The target is bacterial bis(5'-nucleosyl)-tetraphosphatase (asymmetrical).

Target sequence: MVRRHSSERFQLSCGGVVYRLEGSQPVYLLLRAYKNWDFPKGLLQPGEKPIETALREISEETGLGTLRLPLGELYKETEPYGKHKIARFYLVNAPEGEVTLPSSPQLGRPEHHEFRWLHYEAARELLPPRLQTILDWAHKEIRTHVLHGLQS

Starting minibinder sequence: SEEVREAREELREEGDPVMRRVREYIARRENRPMTPEERADFEELRRYADEADRRFSRLLNMPDSGALEDMSRMDRIFDNFEEPLEEHR

A model of the two together, with the target as the first chain:
Amino acid sequence: MVRRHSSERFQLSCGGVVYRLEGSQPVYLLLRAYKNWDFPKGLLQPGEKPIETALREISEETGLGTLRLPLGELYKETEPYGKHKIARFYLVNAPEGEVTLPSSPQLGRPEHHEFRWLHYEAARELLPPRLQTILDWAHKEIRTHVLHGLQS
Amino acid sequence: SEEVREAREELREEGDPVMRRVREYIARRENRPMTPEERADFEELRRYADEADRRFSRLLNMPDSGALEDMSRMDRIFDNFEEPLEEHR
Repeated sequence: MVRRHSSERFQLSCGGVVYRLEGSQPVYLLLRAYKNWDFPKGLLQPGEKPIETALREISEETGLGTLRLPLGELYKETEPYGKHKIARFYLVNAPEGEVTLPSSPQLGRPEHHEFRWLHYEAARELLPPRLQTILDWAHKEIRTHVLHGLQS
Repeated sequence: SEEVREAREELREEGDPVMRRVREYIARRENRPMTPEERADFEELRRYADEADRRFSRLLNMPDSGALEDMSRMDRIFDNFEEPLEEHR
């Protein structure tokens, strides 16, 4: 298949690797729909910047109200997958609040069936290879940031 | 509009094979003996697939107005079938 740069129309989903710190160790929020574990994300909407879509989708899918960006708008994208899809993930700190999995008006139920807060190794075991790459990057960046804060 | 028409056509092209494969898997599996745990997993799949099929059909037949956000949610649903079905090929 020939990939044409100027004619490629990729669907960009925007979301976040949502984490909080238990002591100095990050725990990551994963969401399950049916059998698949993922980070919170949704398709980029007209009129929104990617970061705006990411934060809105996280709030809508998890019910978390306090979202912070201590590492700024640093992000990583997946390689293309499926039919012309790319997912972009920011590093989003959610220091407090409970995940409620709010209902989707269209479904009459939450879009996701389950959520878990997991340490790196356990989260990695649940994620597909495409998202393991994202988690590995996020874990490295967050650990580096935490270590620099301890060394100041 | 043309944008909505193109999105709906793309949705059909992605979704028809997925839903066909899901229906075929369900038909094959429901005639086989199952443990209680396997039955629970199968019924979860059936419910998820039934909901997906109804929503897919509704989106394909609704008027063009107001459809884009709902179509984007079908993308996640189709993705959620791919990995489980690959394991059961």

All structures and binding effects described here are computed predictions, and experiments might show something different.

## Step 1: N80A

Asn80, in the binder's third helix, only grazes target Ala33, Tyr34 and Asn36. Replacing it with alanine is expected to enhance affinity, and the variant becomes the current lead. Ala80 makes the same faint contacts, so these do not explain the gain. Alanine may help by favoring the helix more than asparagine does.

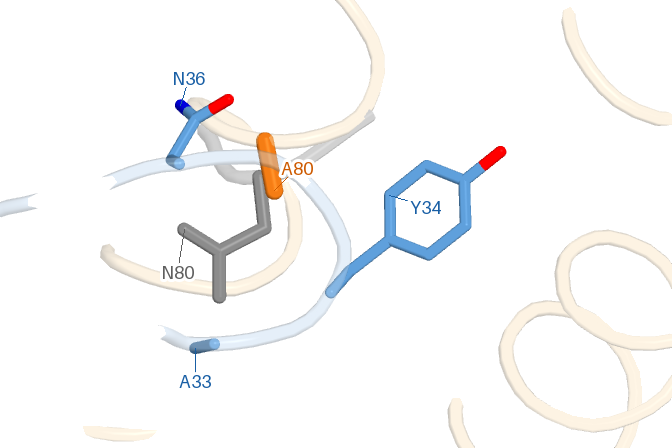
N80A, with the old side chain in gray, the new one in orange, and target Ala33, Tyr34 and Asn36 in blue. In every panel, a dashed line is a polar contact in that particular model; a bond that most other predictions lack is treated as absent in the text.

## Step 2: D70E

This substitution adds a methylene group to binder Asp70, a helix 3 residue resting against target Gln106. It is expected to enhance affinity and is carried forward. Glu70 only brushes Gln106. Elsewhere, binder Arg55 gains a salt bridge to target Glu111, while binder Asp75 stops packing against target Lys85. The benefit may be indirect, with glutamate suiting the helix better while preserving the charge.

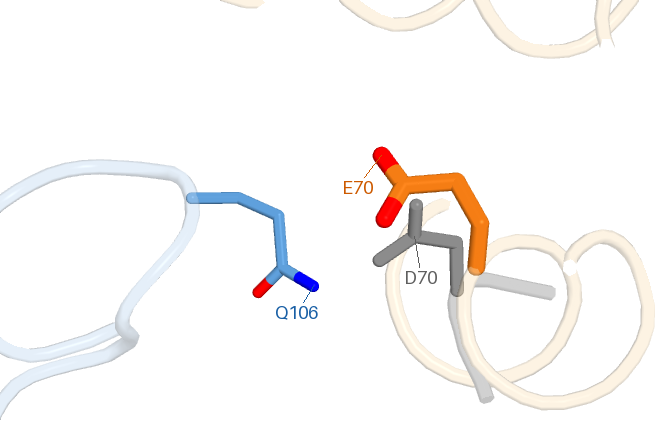
D70E beside target Gln106.

## Step 3: D79Q

Binder Asp79, in helix 3, forms salt bridges with target Lys41 and Lys85 but lies near the like charge of target Asp38. With glutamine here, affinity is expected to stay about the same, so the current lead keeps aspartate. Gln79 hydrogen-bonds to target Lys41 and Tyr81 and rests against that tyrosine. These contacts and the relief of repulsion plausibly offset the lost ion pairs.

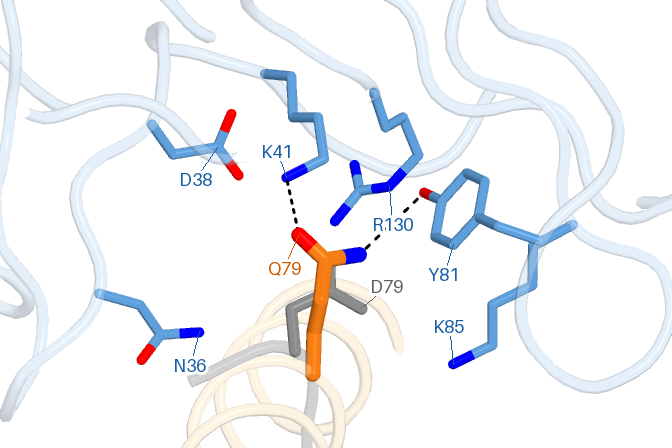
D79Q among target Asn36, Asp38, Lys41, Tyr81, Lys85 and Arg130.

## Step 4: E70L

Leucine replaces binder Glu70, which has only a glancing contact with target Gln106. The substitution is expected to reduce affinity sharply and is dropped. The binder can no longer be placed reliably on the target, leaving no contacts to interpret. Since both aspartate and glutamate are accepted here, negative charge or polarity may matter more than the faint contact suggests.

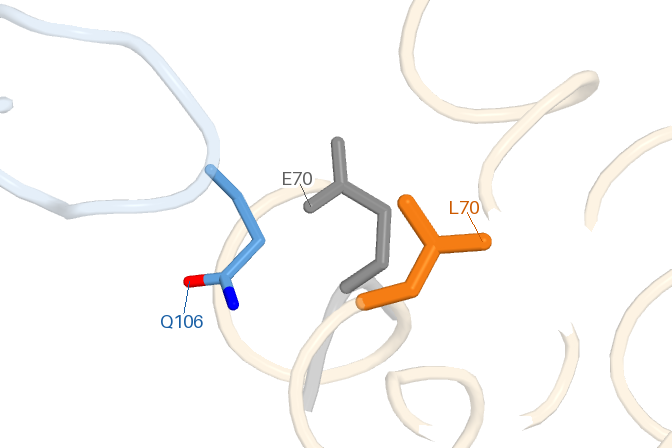
E70L, shown with target Gln106.

## Step 5: E51D

In helix 2, binder Glu51 forms a salt bridge with target Arg109. Shortening it to aspartate is expected to reduce affinity, and Glu51 stays. Asp51 keeps the bridge and also lies against target Leu107, so the contacts offer no clear cause. Aspartate's lower helix propensity, or a less favorable reach to the arginine, could be responsible.

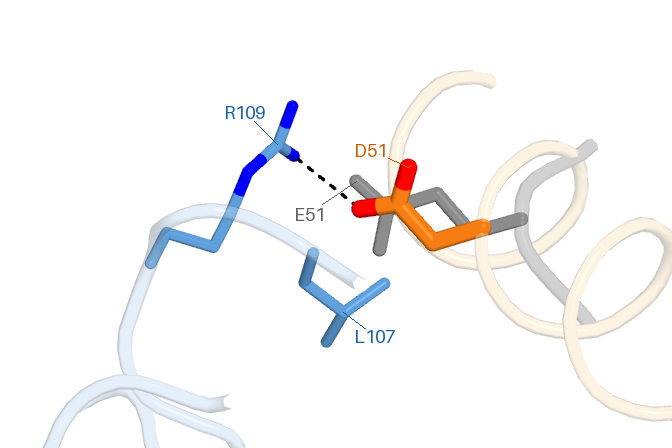
E51D with target Leu107 and Arg109.

## Step 6: S72L

Binder Ser72, in helix 3, sits against target Leu43 and hydrogen-bonds to its backbone. Leucine in its place is expected to reduce affinity greatly, and the current lead is unchanged. No dependable bound arrangement emerges for the variant. A leucine side chain cannot make serine's hydrogen bond, and it may be too bulky for so close an approach to the target's main chain.

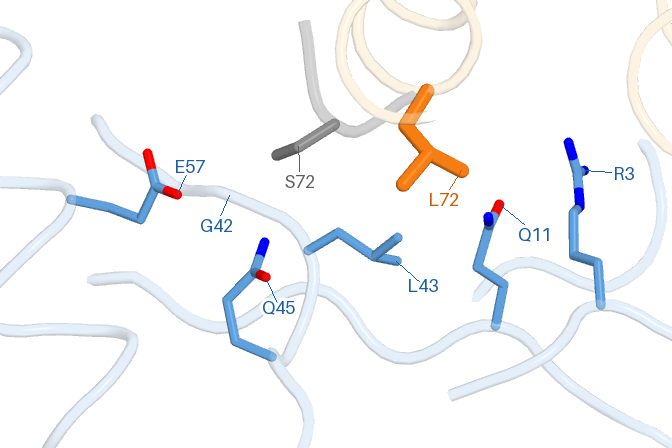
S72L with target Arg3, Gln11, Gly42, Leu43, Gln45 and Glu57.

## Step 7: L45V

Valine replaces binder Leu45, which leans on target Tyr34 from helix 2. The expected effect is reduced affinity, so leucine is retained. Val45 makes no lasting contact with the target, and neighboring binder Glu44 loses both its salt bridge to target Arg32 and its contact with Tyr34. The shorter, β-branched side chain probably fails to reach the tyrosine, loosening the surrounding patch.

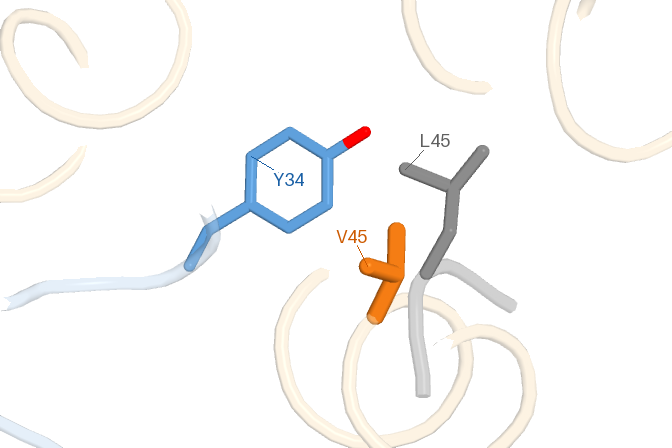
L45V beside target Tyr34.

## Step 8: E70G

Glycine removes the side chain of binder Glu70, the residue that skims target Gln106. This is expected to reduce affinity severely, and Glu70 remains. As with leucine, the binder's placement becomes uncertain. Glycine may weaken helix 3, but leucine is a good helix former, so loss of the acidic group is the simpler explanation for both results.

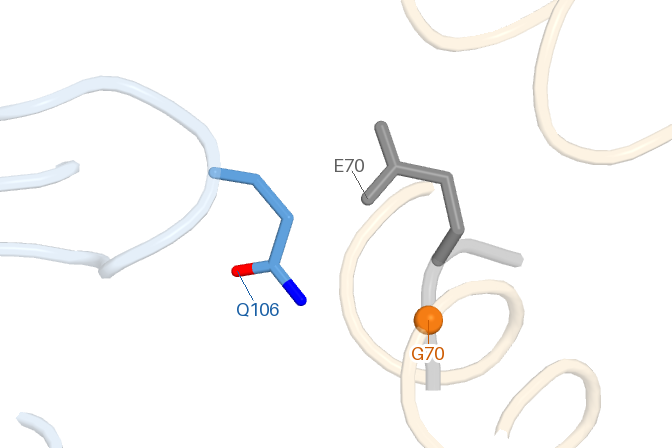
E70G, shown with target Gln106.

## Step 9: R58T

Binder Arg58, in helix 2, makes marginal contact with target Gln106. Exchanging it for threonine is expected to leave affinity essentially unchanged, and the current lead stands. Thr58 touches Gln106 just as lightly, which suggests that arginine's length and charge add little here.

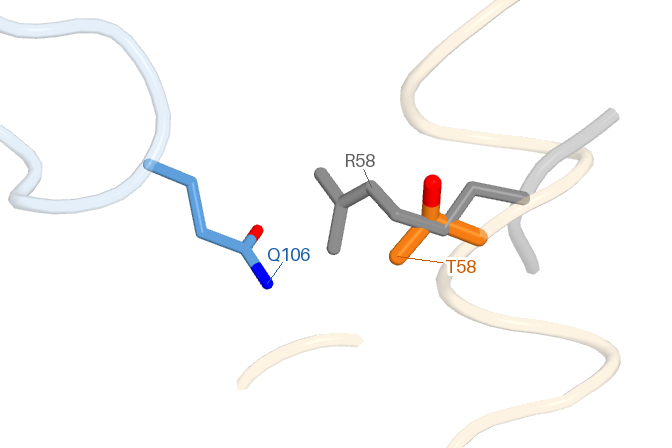
R58T near target Gln106.

## Step 10: D41A

This substitution strips the carboxylate from binder Asp41, a helix 2 residue paired with target Lys35. Little change in affinity is expected, and alanine is not adopted. Ala41 loses the salt bridge and merely grazes target Tyr34. The ion pair may be worth little once the cost of shedding water is paid, or alanine's helix preference may compensate.

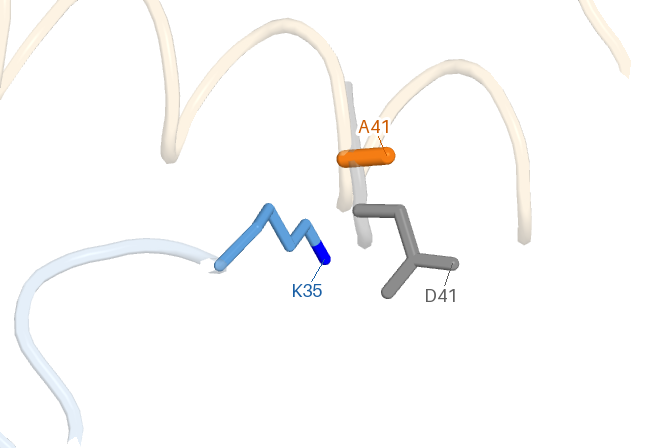
D41A beside target Lys35.

## Step 11: R58Q

Binder Arg58, at the fringe of target Gln106, now becomes glutamine. Affinity is expected to hold roughly level, so arginine stays. Gln58 has no persistent target contact. Together with the threonine result, this suggests that the position is peripheral to recognition.

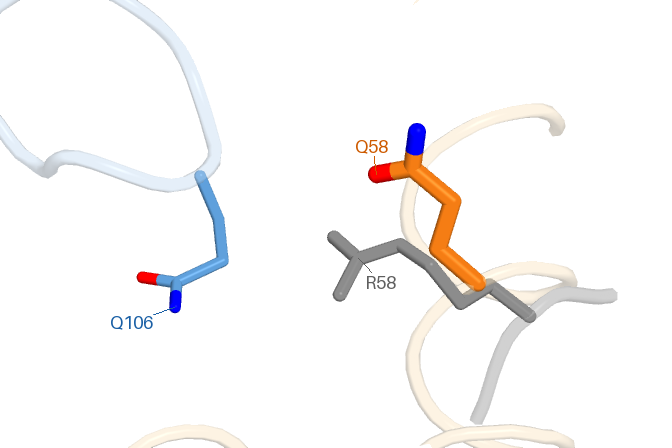
R58Q near target Gln106.

## Step 12: E83H

Late in helix 3, binder Glu83 lies against target Asn36 and Pro128 and forms a salt bridge with target Arg130. Histidine here is expected to enhance affinity, and it enters the current lead. His83 rests on target Lys35 instead. Binder Glu82 takes over the bridge to Arg130 and contacts target Tyr81, which also gains a hydrogen bond from binder Asp79. The gain may come from this redistribution, in which a neighbor supplies the lost ion pair while new contacts form.

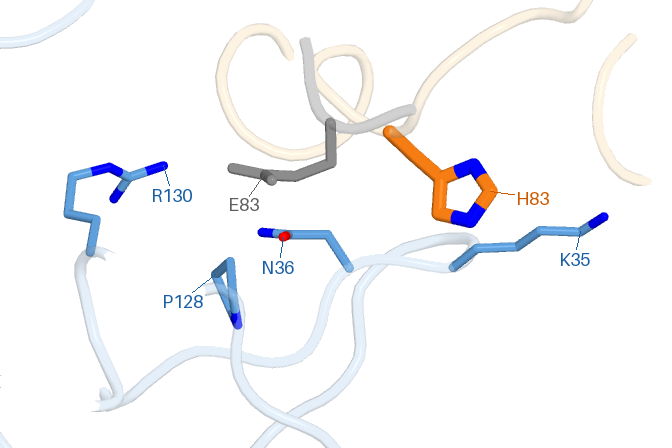
E83H with target Lys35, Asn36, Pro128 and Arg130.

## Step 13: P84Y

Tyrosine replaces binder Pro84, a helix 3 residue with no stable target contact in the current lead. The substitution is expected to enhance affinity and is kept. Tyr84 packs against target Tyr34 and Lys35. Binder His83 now meets target Asn36, binder Leu68 meets target Gln45, and binder Arg76 hydrogen-bonds to the backbone of target Lys41.

In exchange, binder Arg55 and Arg73 lose their salt bridges to target Glu111, and Arg76 loses its packing against target His112. The added aromatic surface probably helps outweigh these losses, and removing proline may also steady the helix.

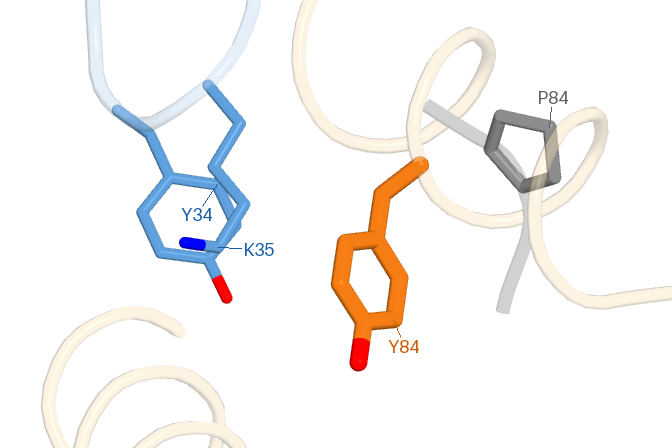
P84Y beside target Tyr34 and Lys35.

## Step 14: S72D

Aspartate puts a charge in place of binder Ser72, which hydrogen-bonds to the main chain of target Leu43. Reduced affinity is expected, and serine is retained. Asp72 trades that bond for a salt bridge with target Lys85. Binder Arg55 and Arg73 regain their bridges to target Glu111, but binder Glu14 and Leu68 stop packing against target Lys85 and Gln45, respectively, and binder Arg76 loses its bond to the target Lys41 backbone. The larger, charged residue appears to shift how the binder sits.

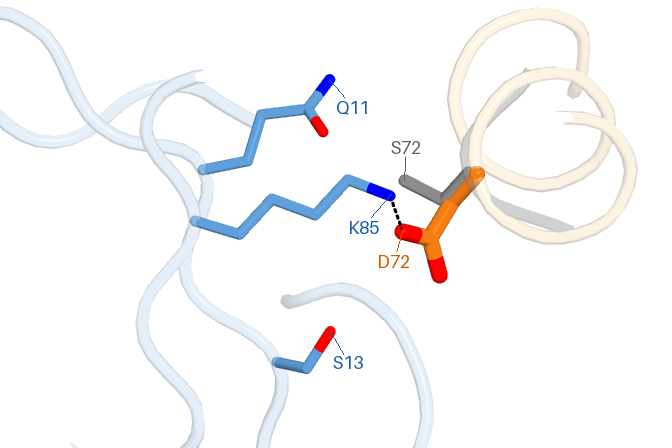
S72D with target Gln11, Ser13 and Lys85, the old binder superimposed on the new pose.

## Step 15: R76L

Binder Arg76, in helix 3, forms salt bridges with target Glu57, Glu61 and Glu111, lies against Glu61 and hydrogen-bonds to the backbone of target Lys41. Swapping it for leucine is expected to enhance affinity, and the variant becomes the current lead.

Leu76 nestles against target Ala33, Glu111 and His112. In helix 1, binder Glu14 gives up a salt bridge to target Lys85 for contact with target Lys83 and hydrogen bonds to the backbone of Lys83 and target His84. Arginine is costly to strip of water, so nonpolar packing may yield more at this site even with acidic partners nearby.

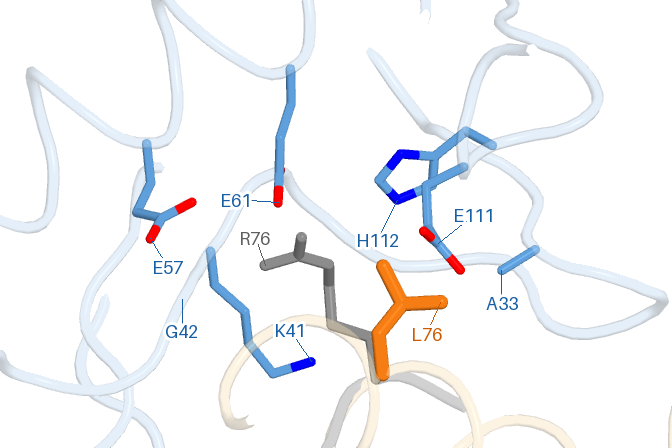
R76L among target Ala33, Lys41, Gly42, Glu57, Glu61, Glu111 and His112.

## Step 16: S72Q

Glutamine is a longer, neutral replacement for binder Ser72, which touches target Leu43 and bonds to its backbone. It is expected to reduce affinity and is set aside. Gln72 hydrogen-bonds to target Glu61 and to the backbone of target Lys41 and Leu43, and it presses on target Gly42. Binder Glu69 is relieved of the like charge of target Glu60, but binder Arg73 loses its salt bridges to target Glu57 and Glu61. As with leucine and aspartate, a side chain larger than serine seems to disturb the fit, here despite added hydrogen bonds.

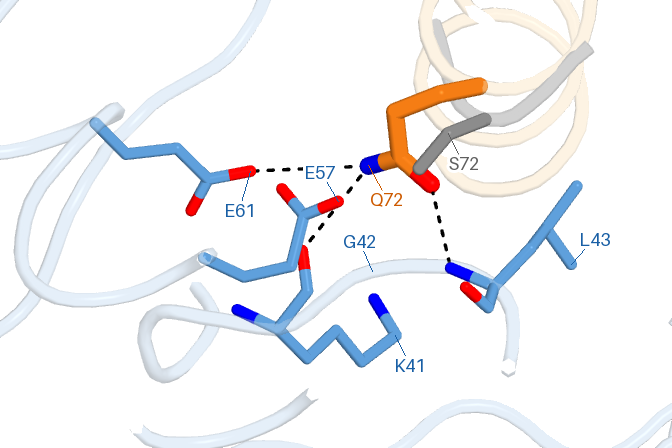
S72Q with target Lys41, Gly42, Leu43, Glu57 and Glu61.

## Step 17: L76N

Binder Leu76, seated against target Ala33, Glu111 and His112, becomes asparagine, a polar residue of similar size. This is expected to reduce affinity, so leucine stays. Asn76 exchanges the packing for hydrogen bonds to target Lys41, including its backbone.

Polar contacts shift elsewhere too. For example, binder Glu14 regains its bridge to target Lys85 but loses its bond to target His84, and binder Asp75 loses a hydrogen bond to target Gln11. Leucine's advantage over both arginine and asparagine points to a preference for nonpolar packing here.

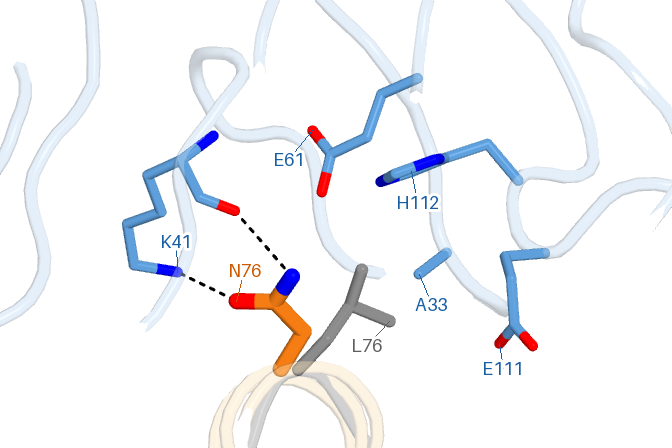
L76N with target Ala33, Lys41, Glu61, Glu111 and His112.

## Step 18: D16E

Binder Asp16, in helix 1, has no sustained contact with the target. Lengthening it to glutamate is expected to have no appreciable effect on affinity, and the current lead is kept. Binder His83 gains a contact with target Lys35, but Glu16 itself remains unengaged, which probably accounts for the neutral result.

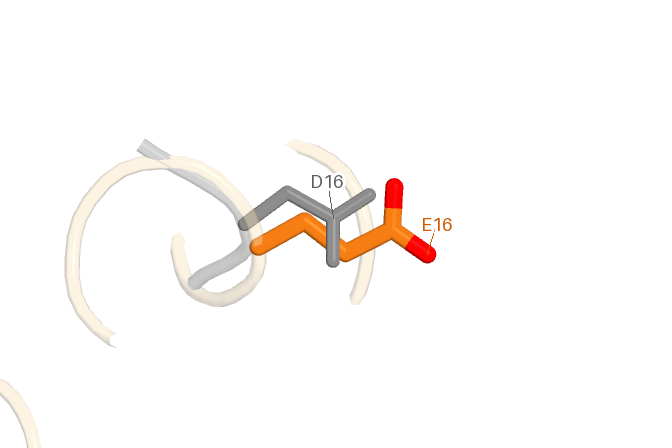
D16E, with no target residue near enough to be drawn.

## The resulting design

The best design combines N80A+D70E+E83H+P84Y+R76L. Together these substitutions are expected to enhance affinity greatly over the starting design, and the interface is predicted with confidence.

Final sequence: SEEVREAREELREEGDPVMRRVREYIARRENRPMTPEERADFEELRRYADEADRRFSRLLNMPDSGALEEMSRMDLIFDAFEHYLEEHR

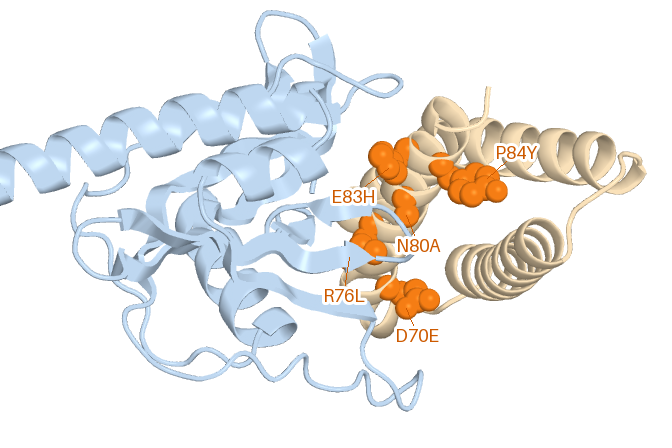
The final complex, with the target in pale blue, the binder in pale orange, and the side chains that differ from the start as orange spheres.

## What the predictions favor

Binder helix 3 carries most of the modelled interface. The predictions favor a small hydrogen-bonding serine at position 72, against target Leu43, and a nonpolar leucine at 76, against target Ala33, Glu111 and His112. They prefer an acid at 70, especially glutamate, although its contacts do not show why. Further along the helix, they favor alanine at 80, histidine at 83 and tyrosine at 84, near the target's Tyr34 to Asn36 stretch. Charges are largely complementary around these sites: binder Arg73 pairs with target Glu57, Glu60 and Glu61, while binder Asp75 and Asp79 pair with target Lys85. Of these binder residues only Asp79 is varied, and glutamine serves about as well.

In helix 2, the predictions favor side chains with enough reach, namely leucine at 45 for target Tyr34 and glutamate at 51 for target Arg109. Helix 1 adds contacts such as those of Glu14 with the target's Lys83 to Lys85 segment. Binder positions 16, 41 and 58 tolerate the substitutions tried.

The changes to avoid, on these predictions, are enlarging binder residue 72, removing the acid at 70, making 76 polar or charged, and shortening 45 or 51. Extra hydrogen bonds or salt bridges are not in themselves a sign of higher predicted affinity, particularly when they displace packing or a neighbor's contacts.